Researcher: A tyrosine stands out on a helix of this target, a YigZ family protein from Metamycoplasma, with lysines and acidic residues nearby and a strand alongside. The binder is an antibody Fv, numbered sequentially along each chain.

Target: MEIIEIKKSKFLPFIFDIQDKSDVKKIYAYLKKEYPKAAHYVSAYIYRNEKNVLCGGFDNDGEPCGGRHILNILEIKKIENKAIFVVRFFGGIKLGSGGLARAFTKAAALLFKN

Starting binder: VH: DVQLQESGPGLVKPSQSLSLTCSVTGYSIANNYEWNWIRQFPGNKLEWMGYINYDGNTAYNPSLKNRVSITRDTSKNQFFLKLNSVTAEDTARYYCTRLQPFRNYWGQGTLVTVSA VL: DIVMTQSQKFMSTSVGDRVSITCKASQNINSRLAWYQQKPGQSPKLLIYSADIRNTGVPDRFTGSGSGTDFTLTINNMKSEDLADYFCQQYDKKPLTFGAGTKLELK

Backbone model:
């Protein structure tokens, strides 16, 4: 798996198929058990519900930013019925909001390289 | 939706090689995940045989003692199992799988009988 | 290799019962355990992952519990469609390994 490492923080991207928001909650619980030492589990998602209505959102999971930037990727690429998570391990050096936004964006973008 | 389907000969003679194909639709095997072979013996015991990863790397169950190889053709979205020097103990139902815990996918399985 | 032990090969039960199927790992696997249901002629179906998280579409009468080495699948209010083989599977380390299975039967 390709990851982003910046100032010793590691950003691990994951993409999942989902049918609804309850799947997003299950993925969050799964990733917390898989990567229990990670600092944050930032996410964004888009799905169509049973009434064919488009639903979406993001969760910064305590980061000041990141989730909106990941959601933008899903929206621009017109991706539906997916959730993206970026799991962050803190490296001991703060990145600031601009650096964080770029790190989360770069990490999520790795899922769509070639 | 992702679908996996096994195909290959149902009968193989002892000492020959078993060869199976997994055809995948709905997802590129080169995009992500580990693409596995699992077999189920008479009596229901399940054994993981190995995988080929999305980047082409492989890992195998040491219990198979280097008899197993897994390859792929990404242009056909297929991956393959080869098991050498088979005996009657290799008689099993063979499944191809993607084992993502919240969205895992199994083929229907194909029965392979090793008999003279 | 991590050995997964399901000490009960068969369990006799009745509709409406509470049934508990156990699985023991030979070493700590944290919560990296899945439970599968398999009916005759079918592929295994994922019920539970991460020891206690129900897969989508699995009825809430199925619950998983445990961590480390000792794990339990519990079926509350057993139904006739729950008669099947049940397997635990660890995914902490390769090779992936399965329990030998527990078959639920009617009394």
């Amino acid at each position: 798996m390709e990851i982003i490492e910046i100032k010793k923080s590691k950003f691990l991207p994951f993409i999942f198929d989902i049918q609804d928001k309850s799947d997003v909650k299950k993925i969050y619980a799964y990733l917390k058990k898989e990567y229990p030492k990670a600092a944050h589990y930032v996410s964004a998602y888009i799905y169509r519900n049973e009434k064919n209505v488009l639903c979406g959102g993001f969760d910064n999971d305590g980061e000041p930013c990141g989730g909106r930037h990941i959601l933008n990727i899903l929206e621009i690429k017109k991706i539906e019925n997916k959730a993206i998570f970026v799991v962050r391990f803190f490296g001991g050096i703060k990145l600031g909001s601009g650096g964080l936004a770029r790190a989360f964006t770069k990490a999520a973008a790795l899922l769509f390289k070639n | 939706d992702v679908q996996l389907q096994e195909s290959g000969p149902g009968l193989v003679k002892p000492s020959q090689s078993l060869s199976l194909t997994c055809s995948v639709t709905g997802y590129s095997i080169a995009n992500n995940y580990e693409w596995n072979w699992i077999r189920q013996f008479p009596g229901n015991k399940l054994e993981w045989m190995g995988y080929i990863n999305y980047d082409g790397n492989t890992a195998y169950n040491p219990s198979l003692k280097n008899r197993v190889s897994i390859t792929r053709d990404t242009s056909k979205n297929q991956f393959f199992l080869k098991l050498n020097s088979v005996t009657a103990e290799d008689t099993a139902r063979y499944y191809c799988t993607r084992l993502q815990p919240f969205r895992n996918y199994w083929g229907q399985g194909t029965l392979v009988t090793v008999s003279a | 290799d991590i050995v997964m032990t399901q000490s009960q090969k068969f369990m006799s039960t009745s509709v409406g019962d509470r049934v508990s199927i156990t699985c023991k790992a030979s070493q700590n696997i944290n919560s990296r355990l899945a439970w599968y249901q398999q009916k005759p002629g079918q592929s295994p179906k994922l019920l539970i992952y991460s020891a206690d998280i129900r897969n989508t579409g699995v009825p809430d009468r199925f619950t998983g519990s445990g961590s480390g080495t000792d794990f339990t699948l519990t079926i509350n209010n057993m139904k006739s469609e729950d008669l099947a083989d049940y397997f635990c599977q660890q995914y902490d380390k390769k090779p992936l390994t399965f329990g030998a299975g527990t078959k639920l039967e009617l009394k």

How should I read the results?

Modeller: Every structure and outcome here is a model's prediction, plausible but untested by experiment. Each mutant is compared with the parent sequence, meaning the best design so far.

Researcher: What do heavy-chain p.Phe102Tyr and p.Arg103Gln do together in CDR-H3?

Modeller: The calculation disfavors them, and finds no reliable pose. In the parent, Phe102 rests on target Phe16 and Ile27, while Arg103 binds the target's Asp17 backbone and pairs with its Asp23. Adding a hydroxyl at a greasy patch or removing the charge could each be responsible.

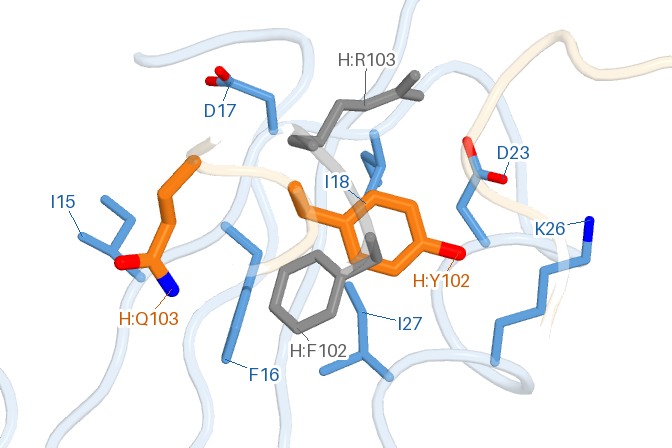
Heavy-chain p.Phe102Tyr and p.Arg103Gln near target Phe16, Asp17, Asp23 and Ile27, with old side chains gray, new ones orange and the target blue. Only one of the repeated predictions is pictured each time, with dashes for its possible hydrogen bonds; only those that persist from model to model count as bonds in the text.

Researcher: And light-chain p.Ser31Asp, in CDR-L1?

Modeller: It is strongly disfavored. Ser31 only grazes target Lys33, and although aspartate might seem a natural partner for lysine, the mutant has no dependable placement. That faint contact does not explain the result.

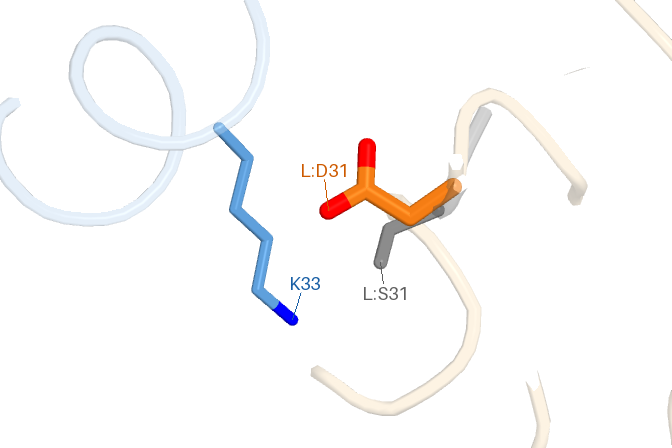
Light-chain p.Ser31Asp beside target Lys33.

Researcher: How does heavy-chain p.Tyr27Gln fare in CDR-H1?

Modeller: This change is favored and enters the parent sequence. Tyr27 has no lasting target contact, whereas glutamine brushes target Asp17 and Lys82, and heavy-chain Asn32 now packs against target Ile15. A slimmer polar side chain may let the loop settle against the strand.

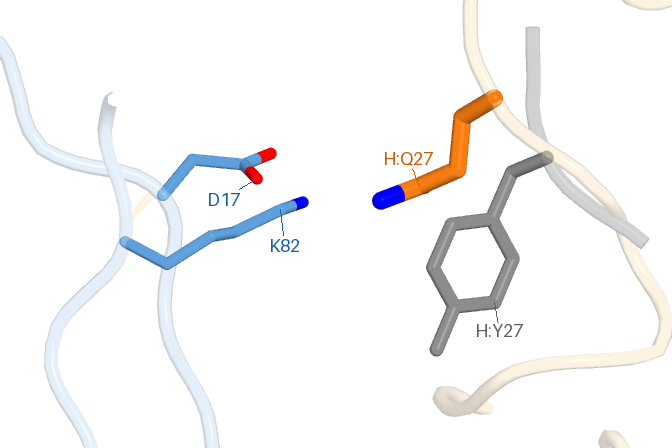
Heavy-chain p.Tyr27Gln with target Asp17 and Lys82.

Researcher: What about heavy-chain p.Phe102Pro with light-chain p.Tyr91Trp, in CDR-L3?

Modeller: The calculation strongly favors the pair, and both carry forward. In this parent, Phe102 lies against target Asp23, Lys26 and Ile27; proline sits on Phe16 and Ile27, a nonpolar match that may also stiffen the loop. Where Tyr91 skims target Tyr30 and Glu34, tryptophan hydrogen-bonds to Glu34, presumably through its ring NH. Neither change can be credited alone.

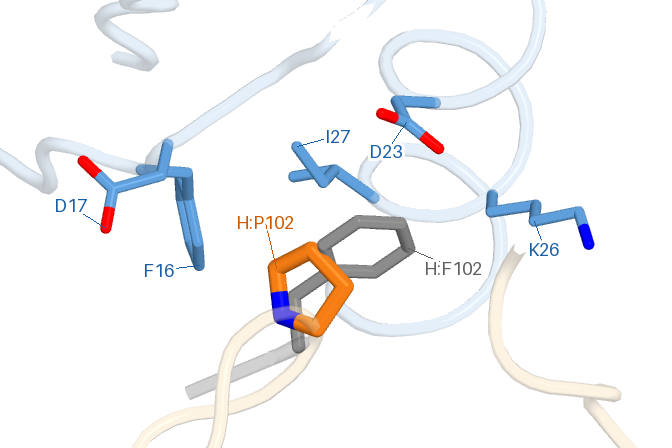
Heavy-chain p.Phe102Pro among target Phe16, Asp23, Lys26 and Ile27.

Researcher: Suppose we combine heavy-chain p.Tyr33Arg in CDR-H1 and p.Tyr105Asp in CDR-H3?

Modeller: That mutant is disfavored. Both tyrosines lightly touch the target around Asp17, and neither replacement holds a contact. Packing against target Ile15, Phe16 and Tyr30 is also lost elsewhere, so one or both rings may support their neighbors.

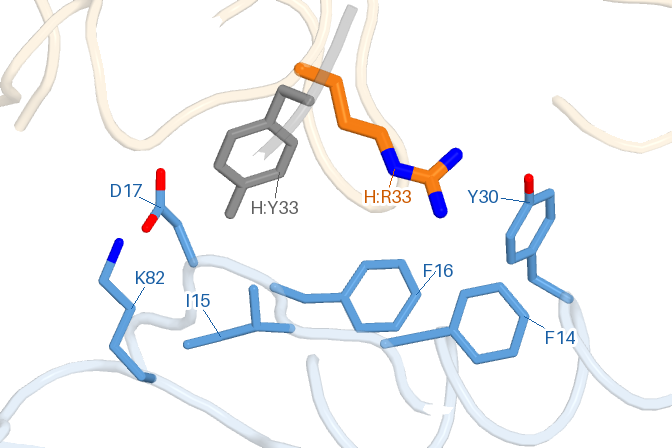
Heavy-chain p.Tyr33Arg with target Ile15, Phe16, Asp17 and Lys82.

Researcher: What happens with heavy-chain p.Arg98Ala, at the base of CDR-H3?

Modeller: The calculation disfavors it. Alanine cannot replace the salt bridge from Arg98 to target Asp17, and contacts with target Ile15 and Gln19 go too. New packing on target Tyr30 and Asp23 apparently cannot compensate, suggesting that the charge pair anchors this side.

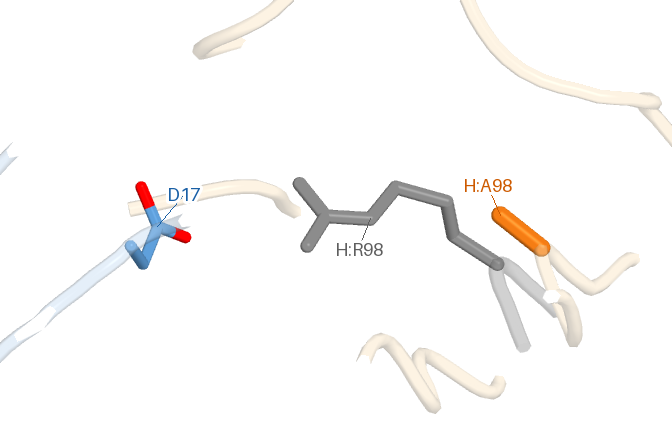
Heavy-chain p.Arg98Ala opposite target Asp17.

Researcher: And heavy-chain p.Ala30Ser, in CDR-H1?

Modeller: It is essentially neutral, so the parent stays. Ala30's backbone hydrogen bond to target Asn114 disappears, as do light-chain contacts with target Lys26 and Glu34. New polar contacts from CDR-H3 to target Gln19 and Asp20 may offset those losses.

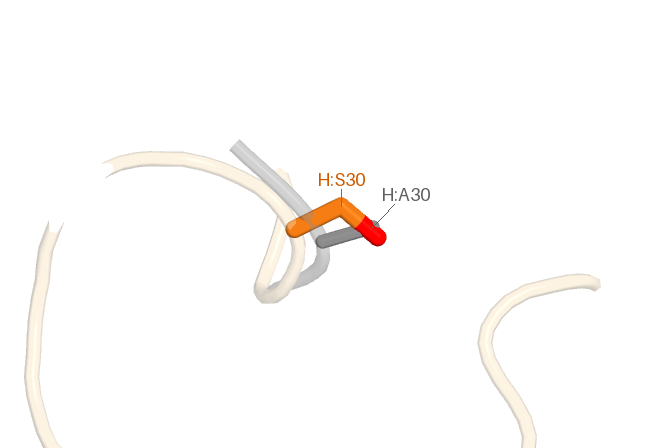
Heavy-chain p.Ala30Ser in superposed models, with no target residue close enough to draw.

Researcher: How do heavy-chain p.Pro101Val and p.Tyr105Asn compare, both in CDR-H3?

Modeller: Together they are disfavored. Valine packs on target Tyr30 as proline does, but Asn105 gives up the tyrosine's slight touch on target Asp17. The light chain also loses packing and a hydrogen bond at target Glu34, and heavy-chain Asn32 leaves target Ile15. Altered loop shape is a possible cause, from either change.

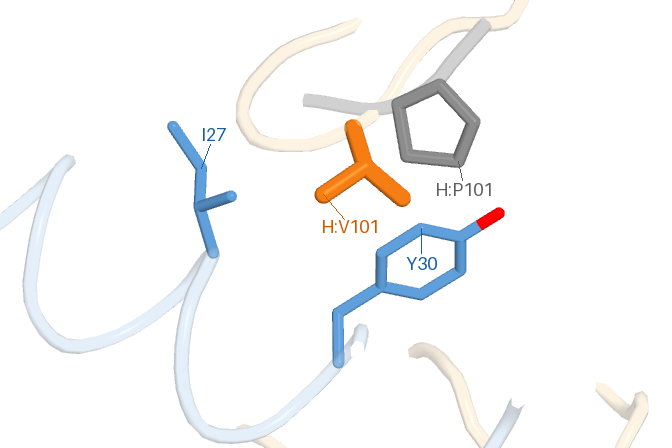
Heavy-chain p.Pro101Val next to target Ile27 and Tyr30.

Researcher: What does heavy-chain p.Asn32His do in CDR-H1?

Modeller: It is favored by the calculation and joins the parent sequence. Asparagine packs only on target Ile15; histidine adds packing on Leu111 and a hydrogen bond to that residue's backbone. Heavy-chain Tyr33 also settles onto Ile15. A flat ring with polar nitrogens seems to suit nonpolar side chains beside accessible backbone.

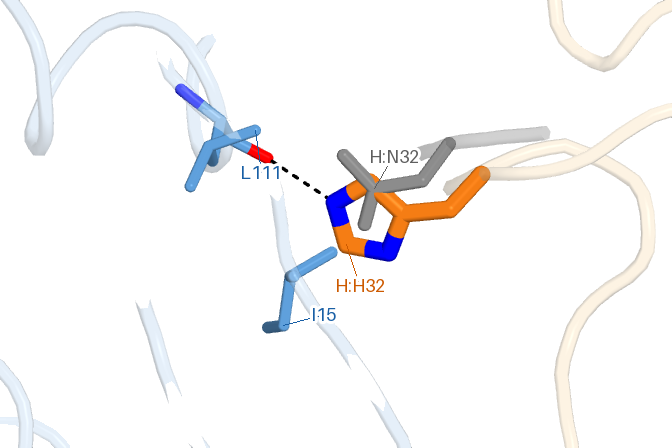
Heavy-chain p.Asn32His with target Ile15 and Leu111.

Researcher: What of heavy-chain p.Asn53Ser in CDR-H2, plus light-chain p.Tyr49Trp in the framework?

Modeller: This combination is disfavored. Neither heavy-chain residue at 53 engages the target, and Trp49 retains the tyrosine's packing on target Tyr30. However, the heavy chain loses packing on target Ile15 and Phe16 while gaining contacts with Asp17 and Asp20, apparently a poor trade.

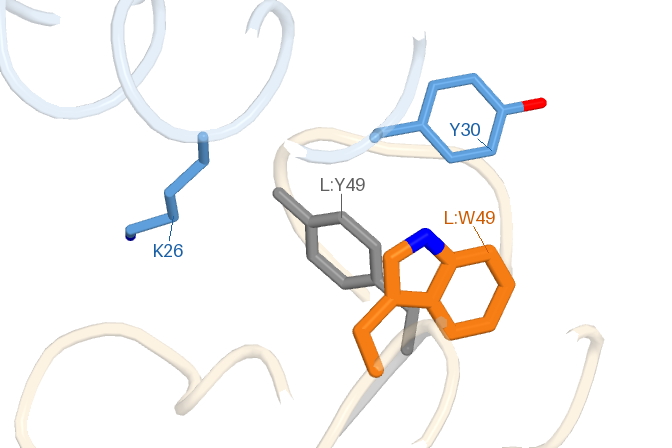
Light-chain p.Tyr49Trp near target Lys26 and Tyr30.

Researcher: And light-chain p.Tyr49Trp alone?

Modeller: The calculation disfavors it heavily. Tryptophan reaches target Lys26 as well as Tyr30, but heavy-chain Tyr33 and Gln100 again come off target Ile15 and Phe16. The larger ring may push the binder out of register.

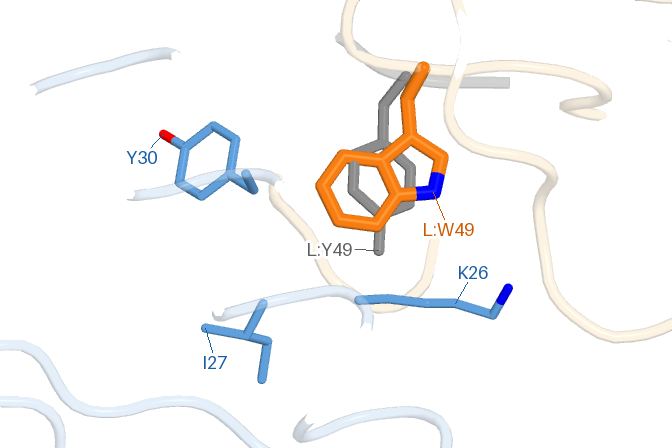
Light-chain p.Tyr49Trp with target Lys26, Ile27 and Tyr30.

Researcher: What if light-chain p.Tyr49Trp accompanies p.Asn55Arg, in CDR-L2?

Modeller: That is also strongly disfavored. The binder adopts another pose, with Trp49 away from target Tyr30 and just grazing Met1, Ile3 and Leu12. Asn55's slight contact with target Lys26 is gone, and arginine finds no stable partner.

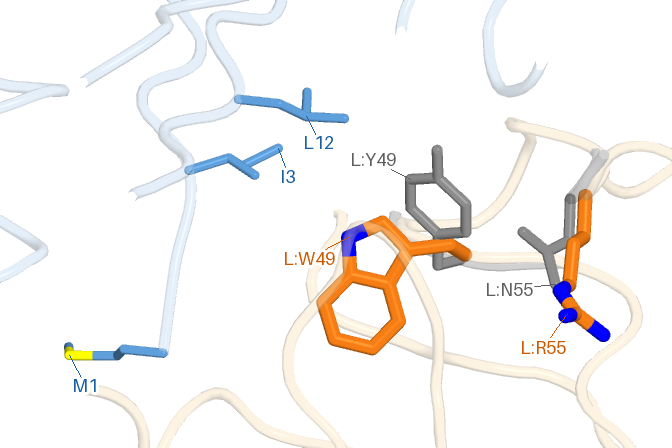
Light-chain p.Tyr49Trp and p.Asn55Arg in superposed models, with target Met1, Ile3 and Leu12.

Researcher: How does light-chain p.Asn55Arg do by itself?

Modeller: It is disfavored by a wide margin, with no trustworthy pose. Since Asn55 sits near target Lys26, a long positive side chain could bring repulsion or crowding, though no contact confirms this.

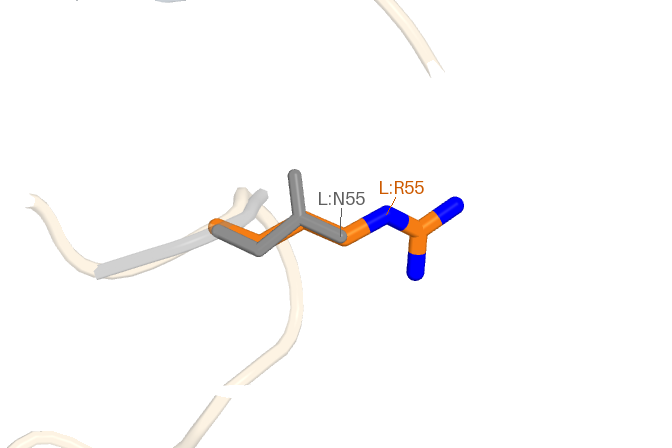
Light-chain p.Asn55Arg in superposed models, with no target residue near enough to show.

Researcher: And light-chain p.Asp52Leu, in the same loop?

Modeller: The calculation weighs heavily against it. Asp52 forms a salt bridge with target Lys33, which leucine merely brushes, and the backbone hydrogen bond from light-chain Ser50 to Lys33 also vanishes. The acid probably holds that lysine in place for both interactions.

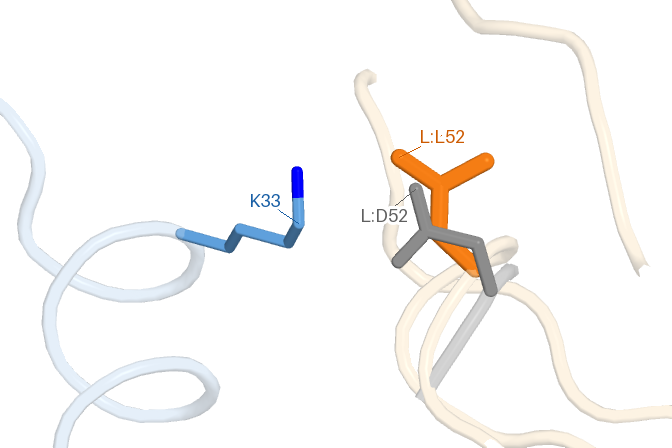
Light-chain p.Asp52Leu facing target Lys33.

Researcher: What about heavy-chain p.Asn53Ser alone?

Modeller: The calculation is about indifferent, and the parent is kept. Neither side chain makes steady target contact. This points to light-chain Trp49 as the liability in their combined mutant, though contacts do not explain why that pair suffers less than Trp49 alone.

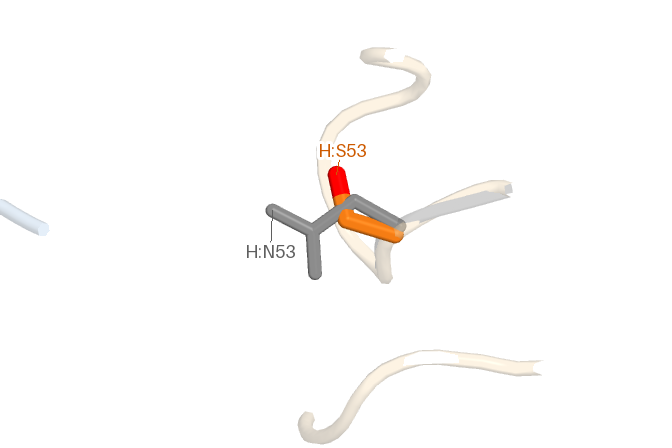
Heavy-chain p.Asn53Ser, with no target residue within drawing range.

Researcher: Which design is best overall?

Modeller: It carries heavy-chain p.Tyr27Gln, p.Asn32His and p.Phe102Pro with light-chain p.Tyr91Trp. It is strongly favored over the start, and its interface is confidently predicted.

Final binder: VH: DVQLQESGPGLVKPSQSLSLTCSVTGQSIANHYEWNWIRQFPGNKLEWMGYINYDGNTAYNPSLKNRVSITRDTSKNQFFLKLNSVTAEDTARYYCTRLQPPRNYWGQGTLVTVSA VL: DIVMTQSQKFMSTSVGDRVSITCKASQNINSRLAWYQQKPGQSPKLLIYSADIRNTGVPDRFTGSGSGTDFTLTINNMKSEDLADYFCQQWDKKPLTFGAGTKLELK

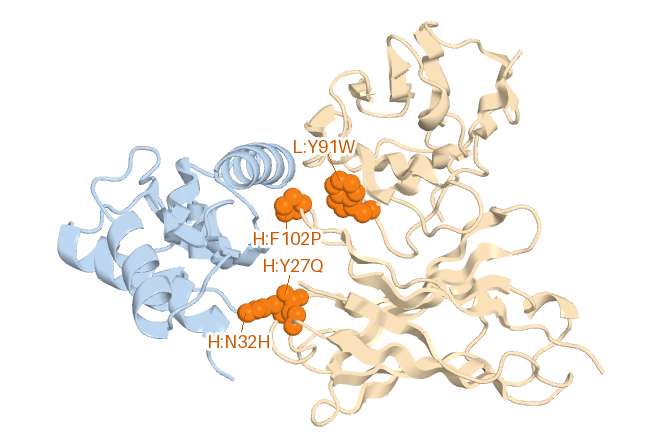
The final complex, target pale blue and binder pale orange, with side chains that differ from the start as orange spheres.

Researcher: So what does this target want from a binder?

Modeller: The predictions favor nonpolar packing flanked by matched charges. On the heavy chain, that means a polar ring at 32 for target Ile15 and Leu111, Tyr33 on Ile15, Gln100 on Phe16, and compact prolines at 101 and 102 against Tyr30, Phe16 and Ile27. Target Asp17 takes a positive partner in Arg98, packing from Arg103 and, in the final model, a hydrogen bond from Gln27.

On the light chain, they favor Tyr49 against target Tyr30, an acid at 52 for Lys33, and Arg32 with a hydrogen-bond donor at 91 for Glu34. Support for heavy-chain Pro102 and light-chain Trp91 comes only as a pair.

The changes to avoid are those that remove the salt bridges to target Asp17 or Lys33, or put tryptophan at light-chain 49, arginine at 55 or aspartate at 31. Extra contacts elsewhere do not seem to repay lost packing on target Ile15 and Phe16.